# Nanobody edits against a Pseudomonas ArsR family regulator

The target is an ArsR family transcriptional regulator from Pseudomonas, possibly a single domain of the full protein.

Target sequence: MLPLTALANSDRLRLLYLLSQGERNGSDLESMLGIQQPTLSQHLTVLRREELVKTRREGRQVFNRISTPAALAVIQTLYDQFCAGEAP

Starting nanobody (VHH): QVQLVESGGGSVQAGGSLRLSCAASGVTSSILVMGWFRQAPGKQREFVAAISRRSGRTYYADSVKGRFTITRDNAKNTMYLQMDSLKPEDTAVYYCNAITLEGEGSLSQYWGQGTQVTVSS

Computed backbone of the complex, before any changes:
């Protein structure tokens, strides 16, 4: 069951789209999205609480990944329709 | 909005095949993604497969990759799940699911009533 409210934020959708391409740490997400650290952490907290994102630690680094294939289908479809600008 | 009706379930021996159908009606132009979930007795509902309505891109759970194929017929507003090389662990109620984009930009989910698939060894 997808937490659709969590997907209804444009920053969270962009964050989820990057994670659909592979596992990312917070530094990479900050630089790729241009989102400052307090806001990025708030979005990741929402996404973890909704079980859309899981984490793993490797030393001092925290890597984030999407946890369900059902979420991938919706995220990539939304991105293709509203963010990419060009259809595949 | 959207109503979903599954069909094609039944009983089959292990190694056999079944084809599920899900017909969508109502405001079908609002559908972004259609898919299948399944629920075995005493277990949580799990994702099986999905297809993007416009692009046709497909997504599969690891447990069904190479055995199940999801397709669509947009003219009939119908989605299909071809299930080959069936195993007893595929026994479950299979549910059709649709994710829609509403007119105000919010997302909604719709579910069918489910169709029973039983695979005996």
């Amino acid at each position: 069951m997808l937490p659709l409210t969590a997907l209804a934020n444009s920053d969270r959708l962009r964050l989820l789209y990057l994670l659909s391409q592979g596992e990312r740490n917070g530094s990479d997400l900050e630089s790729m999205l241009g989102i400052q650290q307090p806001t990025l952490s708030q979005h990741l907290t929402v996404l973890r609480r909704e079980e859309l994102v899981k984490t793993r630690r490797e030393g001092r680094q925290v890597f984030n990944r999407i946890s369900t294939p059902a979420a991938l289908a919706v995220i990539q479809t939304l991105y293709d329709q509203f963010c990419a600008g060009e259809a595949p | 909005q959207v109503q979903l009706v599954e069909s094609g379930g039944g009983s089959v021996q292990a190694g056999g095949s079944l084809r599920l159908s899900c017909a969508a009606s109502g405001v079908t132009s609002s559908i972004l993604v259609m898919g299948w979930f399944r629920q075995a007795p005493g277990k949580q509902r799990e994702f099986v497969a999905a297809i993007s309505r416009r692009s046709g891109r497909t997504y599969y759970a690891d447990s069904v990759k190479g055995r199940f194929t999801i397709t669509r017929d947009n003219a009939k507003n119908t989605m299909y799940l071809q299930m080959d090389s069936l195993k007893p662990e595929d026994t479950a109620v299979y549910y059709c699911n649709a994710i829609t984009l509403e007119g105000e930009g919010s997302l909604s989910q719709y579910w069918g009533q489910g169709t029973q698939v039983t695979v005996s060894s």

The site combines the target's N-terminal segment with a helical stretch from Pro69 to Phe82, and much of it is nonpolar. All structures and binding outcomes here come from a prediction model, and none has been measured in an assay.

Numbering is sequential along each chain and follows no antibody scheme. Edits are always in the nanobody, and each design is compared with the baseline, the best design up to that point.

## Leu101→Val

Leu101→Val in CDR3 is predicted to be tolerated. Leucine rests against target Phe82, but the valine variant cannot be placed reliably, so the effect of shortening this side chain is uncertain. The starting design remains the baseline.

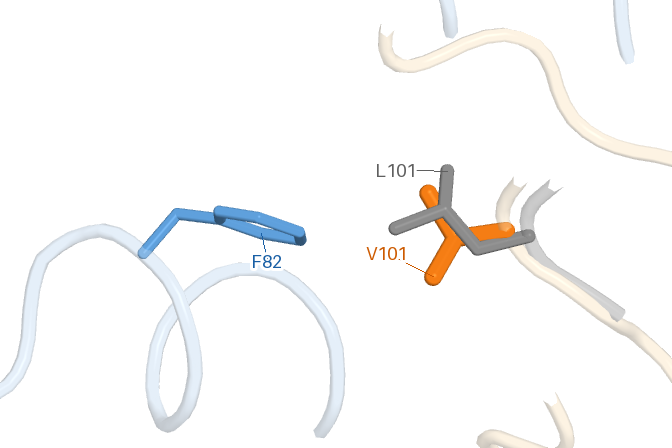
Leu101→Val near target Phe82, with the old side chain gray, the new one orange and target residues blue. In every panel, a dashed line is a polar contact in that particular model; the text follows the consensus of the predictions, so the two can differ.

## Arg54→Val

With Arg54→Val in CDR2, predicted affinity rises. Arginine only grazes target Gln81, whereas valine lies against Thr77 and Asp80, and nanobody Ser52 gains packing against Thr77. A compact, branched side chain probably fits this helix surface better than a long, flexible one. Val54 enters the baseline.

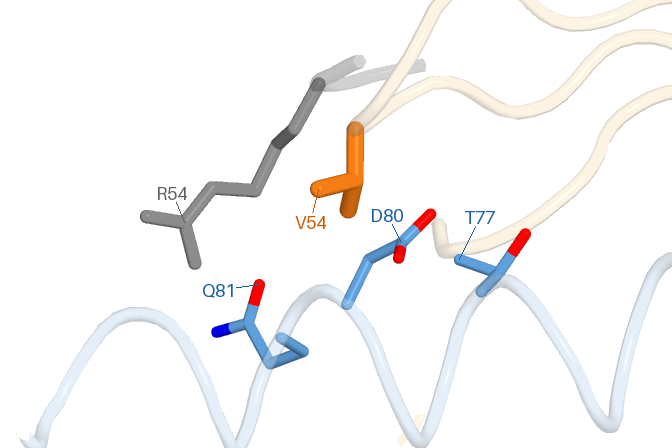
Arg54→Val beside target Thr77, Asp80 and Gln81.

## Leu107→Phe

Leu107→Phe in CDR3 leaves predicted affinity about level. Both side chains touch target Leu4, Leu7 and Leu78, so this greasy patch appears to accept either an aliphatic group or an aromatic ring. The baseline keeps leucine.

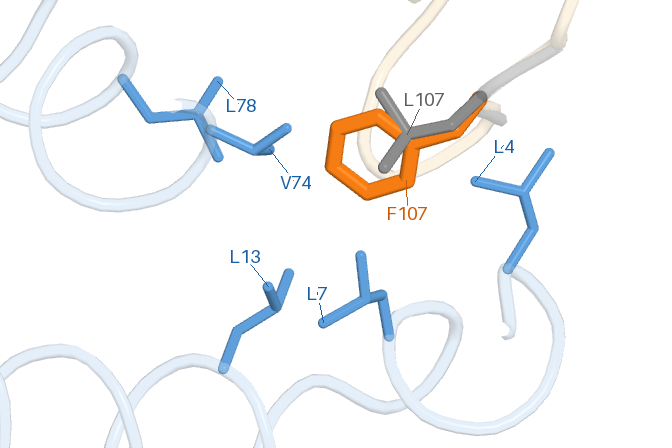
Leu107→Phe among target Leu4, Leu7, Leu13, Val74 and Leu78.

## Ile99→Val, Leu101→Tyr and Leu107→Phe

Together, the CDR3 edits Ile99→Val, Leu101→Tyr and Leu107→Phe are predicted to be advantageous. Val99 keeps target Val74 but gives up Leu2. Tyr101 packs against Leu78 and Phe82, where the baseline's leucine only brushes Phe82. Phe107 adds Leu13 and Val74 to its leucine patch.

Phenylalanine alone made little difference, so the gain seems to need one or both companion edits. The smaller valine may leave room for the ring. All three are carried forward.

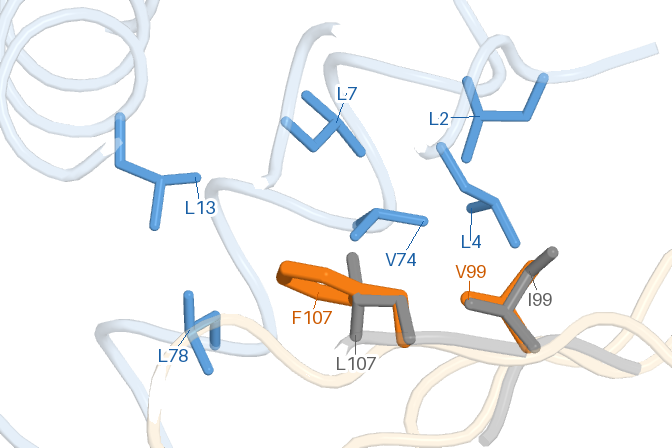
Leu107→Phe and Ile99→Val with target Leu2, Leu4, Leu7, Leu13, Val74 and Leu78.

## Arg57→Phe

Predicted affinity falls sharply with Arg57→Phe in CDR2. Arginine forms a hydrogen bond with target Gln76, which a phenyl ring cannot replace. That loss is a plausible cause, although the variant has no dependable binding pose to confirm it. Arg57 stays.

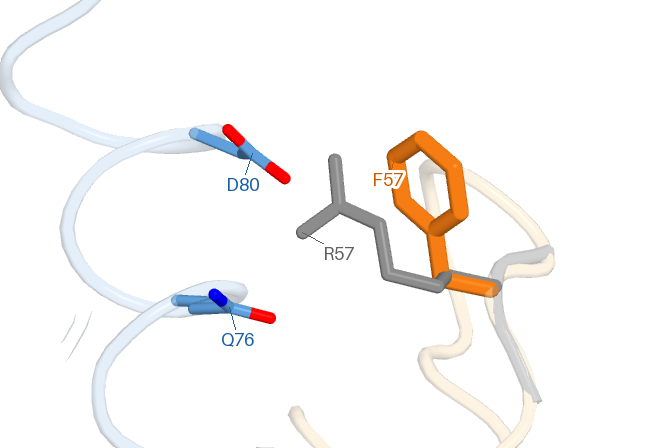
Arg57→Phe near target Gln76 and Asp80, overlaid on the baseline's pose.

## Leu32→Glu

Leu32→Glu in CDR1 is predicted to be severely damaging. Leucine covers target Thr77 and Leu78, and the glutamate variant's position is uncertain. Burying a carboxylate against this largely nonpolar surface would probably cost hydration with little in return. The edit is dropped.

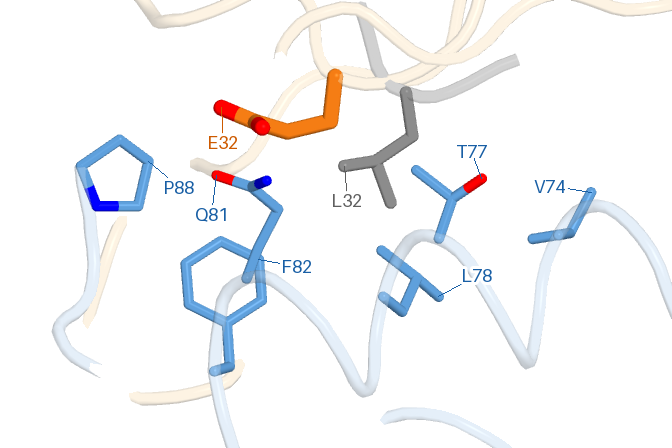
Leu32→Glu with target Val74, Thr77, Leu78, Gln81 and Phe82.

## Leu32→Arg, Ser52→Thr and Gly105→Arg

Combining Leu32→Arg, Ser52→Thr and Gly105→Arg makes predicted affinity fall steeply. In the baseline, Leu32 contacts target Thr77 and Leu78, Ser52 hydrogen-bonds to Thr77, and Gly105 in CDR3 skims Ala8. No reliable complex emerges for the variant. A charge at position 32 is again suspect, but the edits cannot be separated, and none is kept.

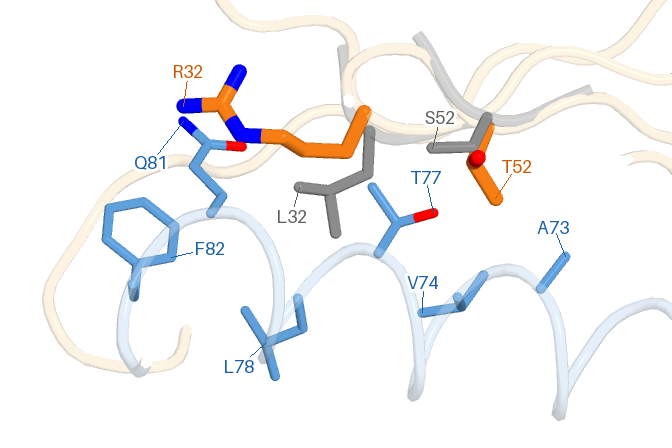
Leu32→Arg and Ser52→Thr near target Ala73, Val74, Thr77 and Leu78, overlaid on the baseline's pose.

## Leu32→Thr, Tyr59→Gln and Phe107→Tyr

Leu32→Thr, Tyr59→Gln and Phe107→Tyr are jointly predicted to be very damaging. Threonine offers less nonpolar surface than leucine. Glutamine removes the CDR2 tyrosine that lies on target Leu72 and Ala73 and hydrogen-bonds to Gln76. Tyr107 brings a hydroxyl to the leucine patch. Any of these could matter, and the binding geometry is unresolved. The baseline stands.

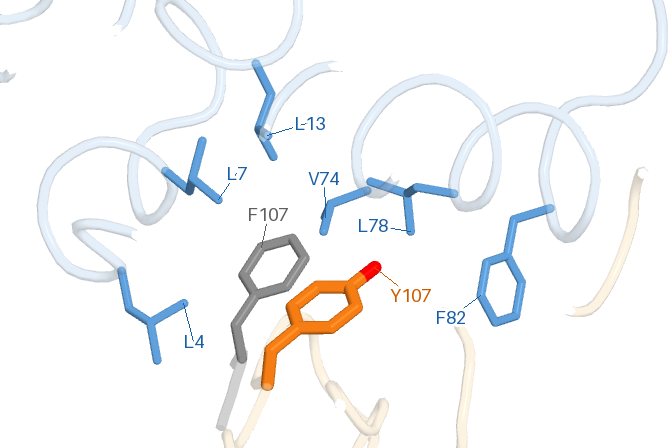
Phe107→Tyr among target Leu4, Leu7, Leu13, Val74 and Leu78, overlaid on the baseline's pose.

## Val54→Arg

Val54→Arg restores the starting residue, and predicted affinity falls substantially. Valine touches target Thr77, Asp80 and Gln81 in this baseline, while arginine keeps only Gln81. Nanobody Phe107 also loses Val74. The reversal supports the inference that close packing serves position 54 better than a positive charge, despite the nearby aspartate. Valine is retained.

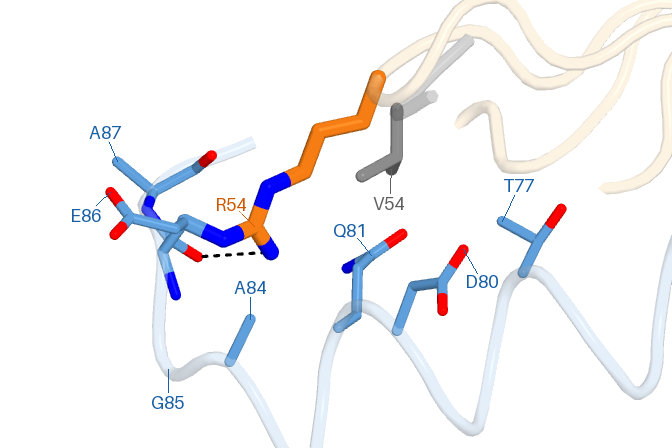
Val54→Arg beside target Thr77, Asp80 and Gln81.

## Gln109→Gly

For Gln109→Gly in CDR3, the prediction is a large fall in affinity. Glutamine hydrogen-bonds to the backbone of target Leu2 and packs against Leu2 and Leu4. Glycine has no side chain and is more flexible, which may loosen the hold on the target's N-terminus, though the variant cannot be positioned with confidence. Gln109 remains.

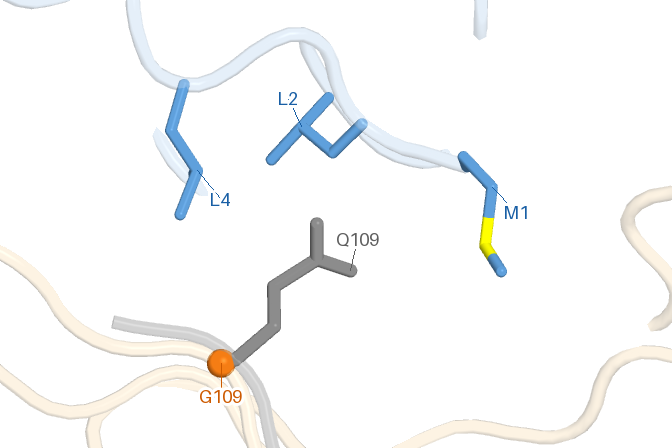
Gln109→Gly near target Met1, Leu2 and Leu4, overlaid on the baseline's pose.

## Gly105→Tyr

Gly105→Tyr is predicted to be advantageous. Glycine scarcely reaches target Ala8, while tyrosine spreads over Ala8, Ser10 and Leu13. Nanobody Tyr101 also gains packing against Pro88 and a hydrogen bond to its backbone. The new ring appears to cover unused surface and may help seat the rest of CDR3. This design becomes the baseline.

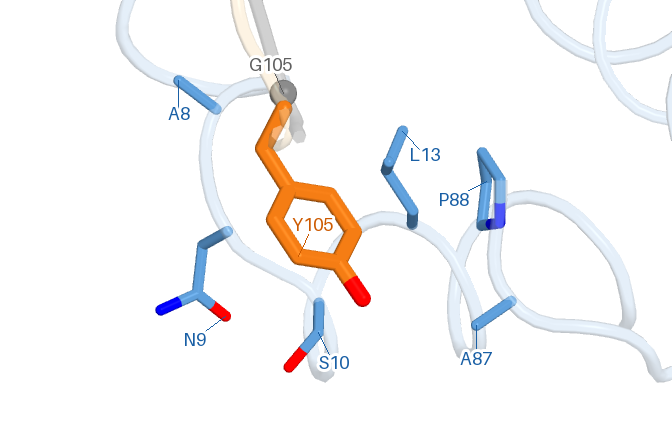
Gly105→Tyr with target Ala8, Ser10, Leu13 and Pro88.

## Arg53→Ile, Tyr105→Arg and Ser108→Arg

Predicted affinity falls with Arg53→Ile in CDR2 plus Tyr105→Arg and Ser108→Arg in CDR3. Position 53 has no lasting target contact in either form, and position 108 only grazes Leu4 in both. Arg105 touches Ala8, Asn9 and Ser10 but misses Leu13.

Nanobody Tyr101 loses its hydrogen bond to Pro88, and Phe107 loses Leu13 and Val74. These changes suggest poorer seating of CDR3, without isolating a cause. The edits are discarded.

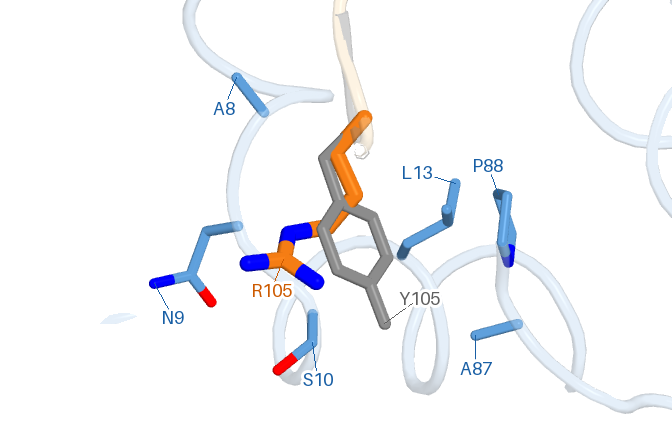
Tyr105→Arg beside target Ala8, Asn9, Ser10, Leu13 and Pro88.

## Phe107→Arg

A severe drop in affinity is predicted for Phe107→Arg. Phenylalanine sits among target Leu4, Leu7, Leu13, Val74 and Leu78, whose side chains offer no partner for a charge. The variant's pose is unreliable, but the result fits a need for nonpolar bulk, which leucine and phenylalanine both supply. Phe107 is kept.

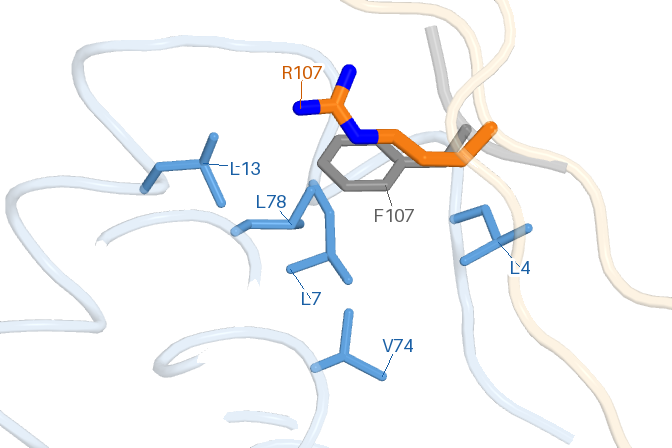
Phe107→Arg among target Leu4, Leu7, Leu13, Val74 and Leu78.

## Ala50→Pro, Tyr59→Gly and Tyr105→Leu

The set of Ala50→Pro, Tyr59→Gly and Tyr105→Leu is predicted to be highly damaging. Ala50 in CDR2 lightly touches target Ala73, and proline could distort the backbone there. Gly59 removes the side chain that meets Leu72, Ala73 and Gln76, while Leu105 replaces the ring over Ala8, Ser10 and Leu13. With no trustworthy pose, the cause remains open. The baseline is unchanged.

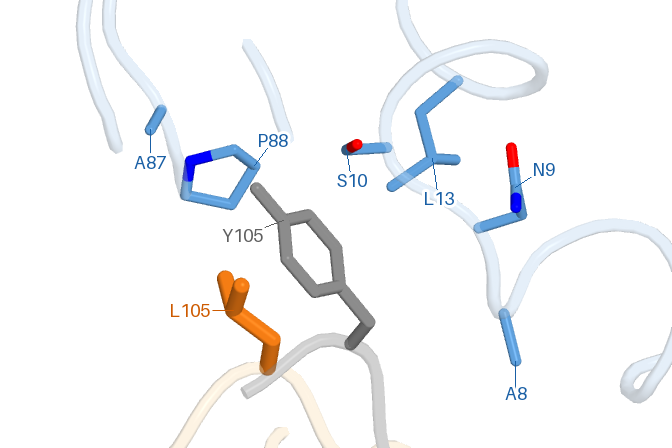
Tyr105→Leu near target Ala8, Ser10 and Leu13, overlaid on the baseline's pose.

## Ser52→Leu, Tyr101→Trp and Tyr105→Leu

With Ser52→Leu, Tyr101→Trp and Tyr105→Leu, predicted affinity falls far below the baseline. Leu52 lacks the hydroxyl for hydrogen bonding to target Thr77. Trp101 puts a larger ring where tyrosine meets Leu78, Phe82 and Pro88, and position 105 again loses its ring. Crowding or lost hydrogen bonds could be responsible, but the variant's contacts are undetermined. None of the edits is adopted.

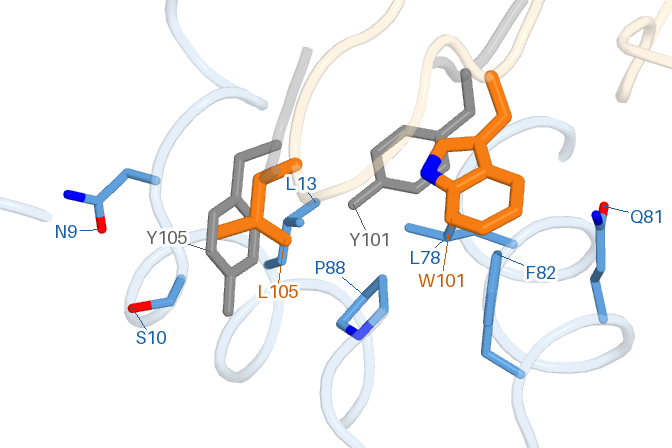
Tyr105→Leu and Tyr101→Trp near target Ser10, Leu13, Leu78, Phe82 and Pro88, overlaid on the baseline's pose.

## Leu32→Asn, Ser52→Asp and Tyr59→Asp

Leu32→Asn, Ser52→Asp and Tyr59→Asp are predicted to be strongly damaging as a group. The original residues line the target helix from Leu72 to Leu78. The replacements remove nonpolar surface and add negative charge to a face that also carries target Asp80. Both effects could contribute, although no clear binding arrangement is found. The baseline holds.

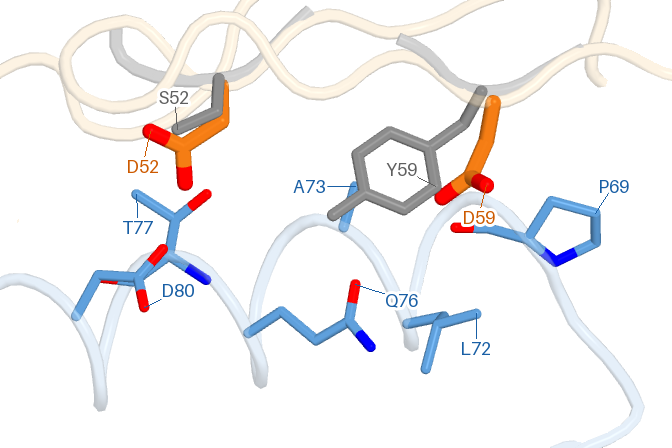
Tyr59→Asp and Ser52→Asp along target Leu72, Ala73, Gln76, Thr77 and Asp80, overlaid on the baseline's pose.

## Tyr105→Leu

On its own, Tyr105→Leu is predicted to be tolerated. Leucine keeps target Ala8 and trades Ser10 and Leu13 for Asn9. Nanobody framework residue Phe37 gains Met1, while Gln109 loses its packing against Leu2.

An aromatic ring therefore seems unnecessary at position 105. The large losses in the earlier combinations containing Leu105 probably involve their other edits. The baseline retains tyrosine.

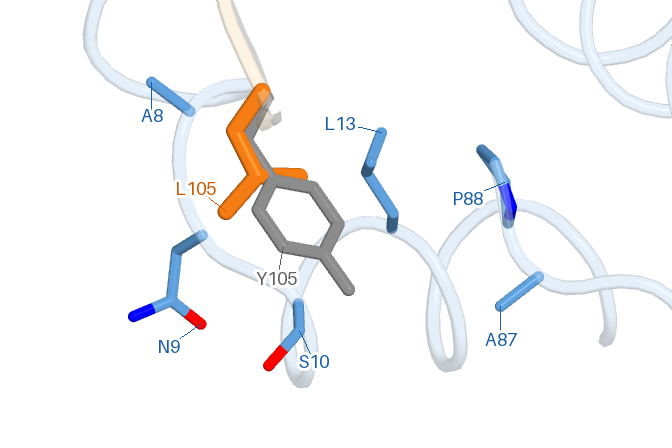
Tyr105→Leu beside target Ala8, Asn9, Ser10 and Leu13.

## Val99→Leu, Ser108→Phe and Gln109→Met

Predicted affinity falls heavily with Val99→Leu, Ser108→Phe and Gln109→Met in CDR3. Leu99 adds target Leu4 to its Val74 contact, and Phe108 packs against Met1 and Pro3, where serine only brushed Leu4. Met109 keeps Leu4 and hydrogen-bonds to Leu2 backbone to backbone, but no longer packs against it. Nanobody Arg57 gains a salt bridge with Asp80, and Phe107 a backbone hydrogen bond with Leu4.

However, nanobody Leu32 loses Thr77 and Leu78, and Val33 loses Val74. The new contacts may come at the expense of more valuable CDR1 packing. The edits are not kept.

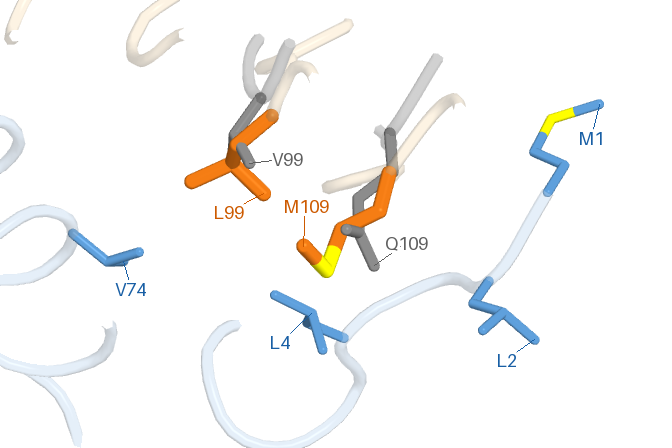
Gln109→Met and Val99→Leu with target Met1, Leu2, Leu4 and Val74.

## Ser55→Asn

Ser55→Asn in CDR2 produces little change in predicted affinity. Serine only just reaches target Asp80, while asparagine forms a hydrogen bond with it. Such a bond may do little more than replace bonds to water. Ser55 stays in the baseline.

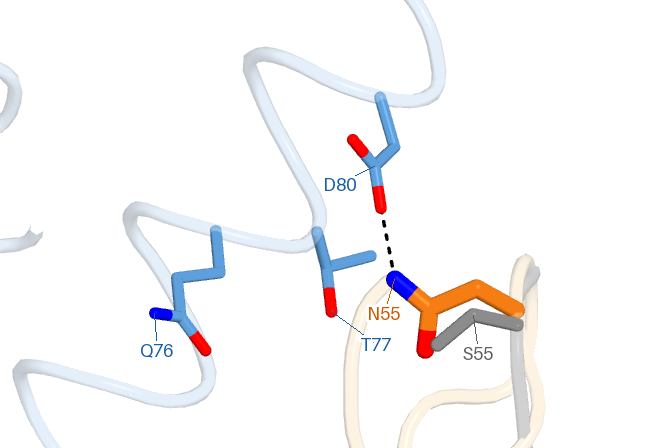
Ser55→Asn near target Gln76, Thr77 and Asp80.

## The best design

The best design carries Arg54→Val, Ile99→Val, Leu101→Tyr, Gly105→Tyr and Leu107→Phe. Its predicted binding is far better than that of the starting nanobody, and its interface is modelled with moderate confidence.

Final sequence: QVQLVESGGGSVQAGGSLRLSCAASGVTSSILVMGWFRQAPGKQREFVAAISRVSGRTYYADSVKGRFTITRDNAKNTMYLQMDSLKPEDTAVYYCNAVTYEGEYSFSQYWGQGTQVTVSS

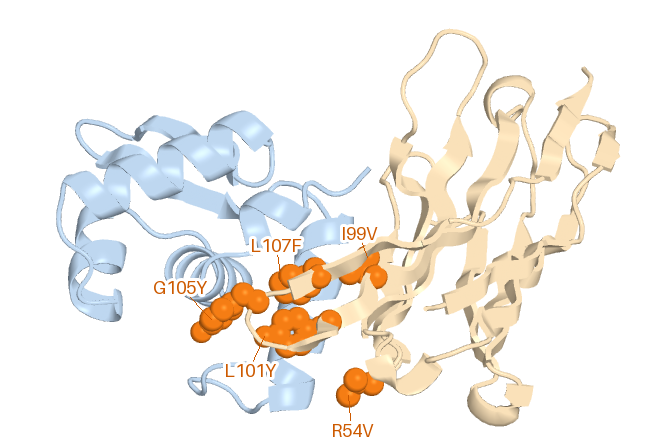
The final complex, with the target pale blue, the nanobody pale orange and side chains that differ from the start as orange spheres.

## What the predictions favor

The predictions favor nonpolar coverage of target Leu4, Leu7, Leu13, Val74 and Leu78. Nanobody position 107 suits phenylalanine or leucine, with Phe107 favored in combination with Val99 and Tyr101. Tyr101 extends the interface to target Phe82 and Pro88. At position 105, tyrosine is preferred to glycine, and leucine does about as well.

Along the target's Pro69–Phe82 helical stretch, the favored nanobody has hydrophobic Leu32 and Val33, a compact Val54 and framework Phe47. Arg57 hydrogen-bonds to target Gln76, as does Tyr59, while Ser52 bonds to Thr77. The last two nanobody residues were changed only in combinations, so their individual importance is less certain. At the target's N-terminus, nanobody Gln109 holds Leu2 and framework Trp111 rests on Met1.

The predictions argue against charge at nanobody positions 32 and 107, arginine at 54, and removing the polar side chains at 57 and 109. Extra contacts appear to offer little when they are peripheral, and are best avoided when they displace CDR1 from the target helix.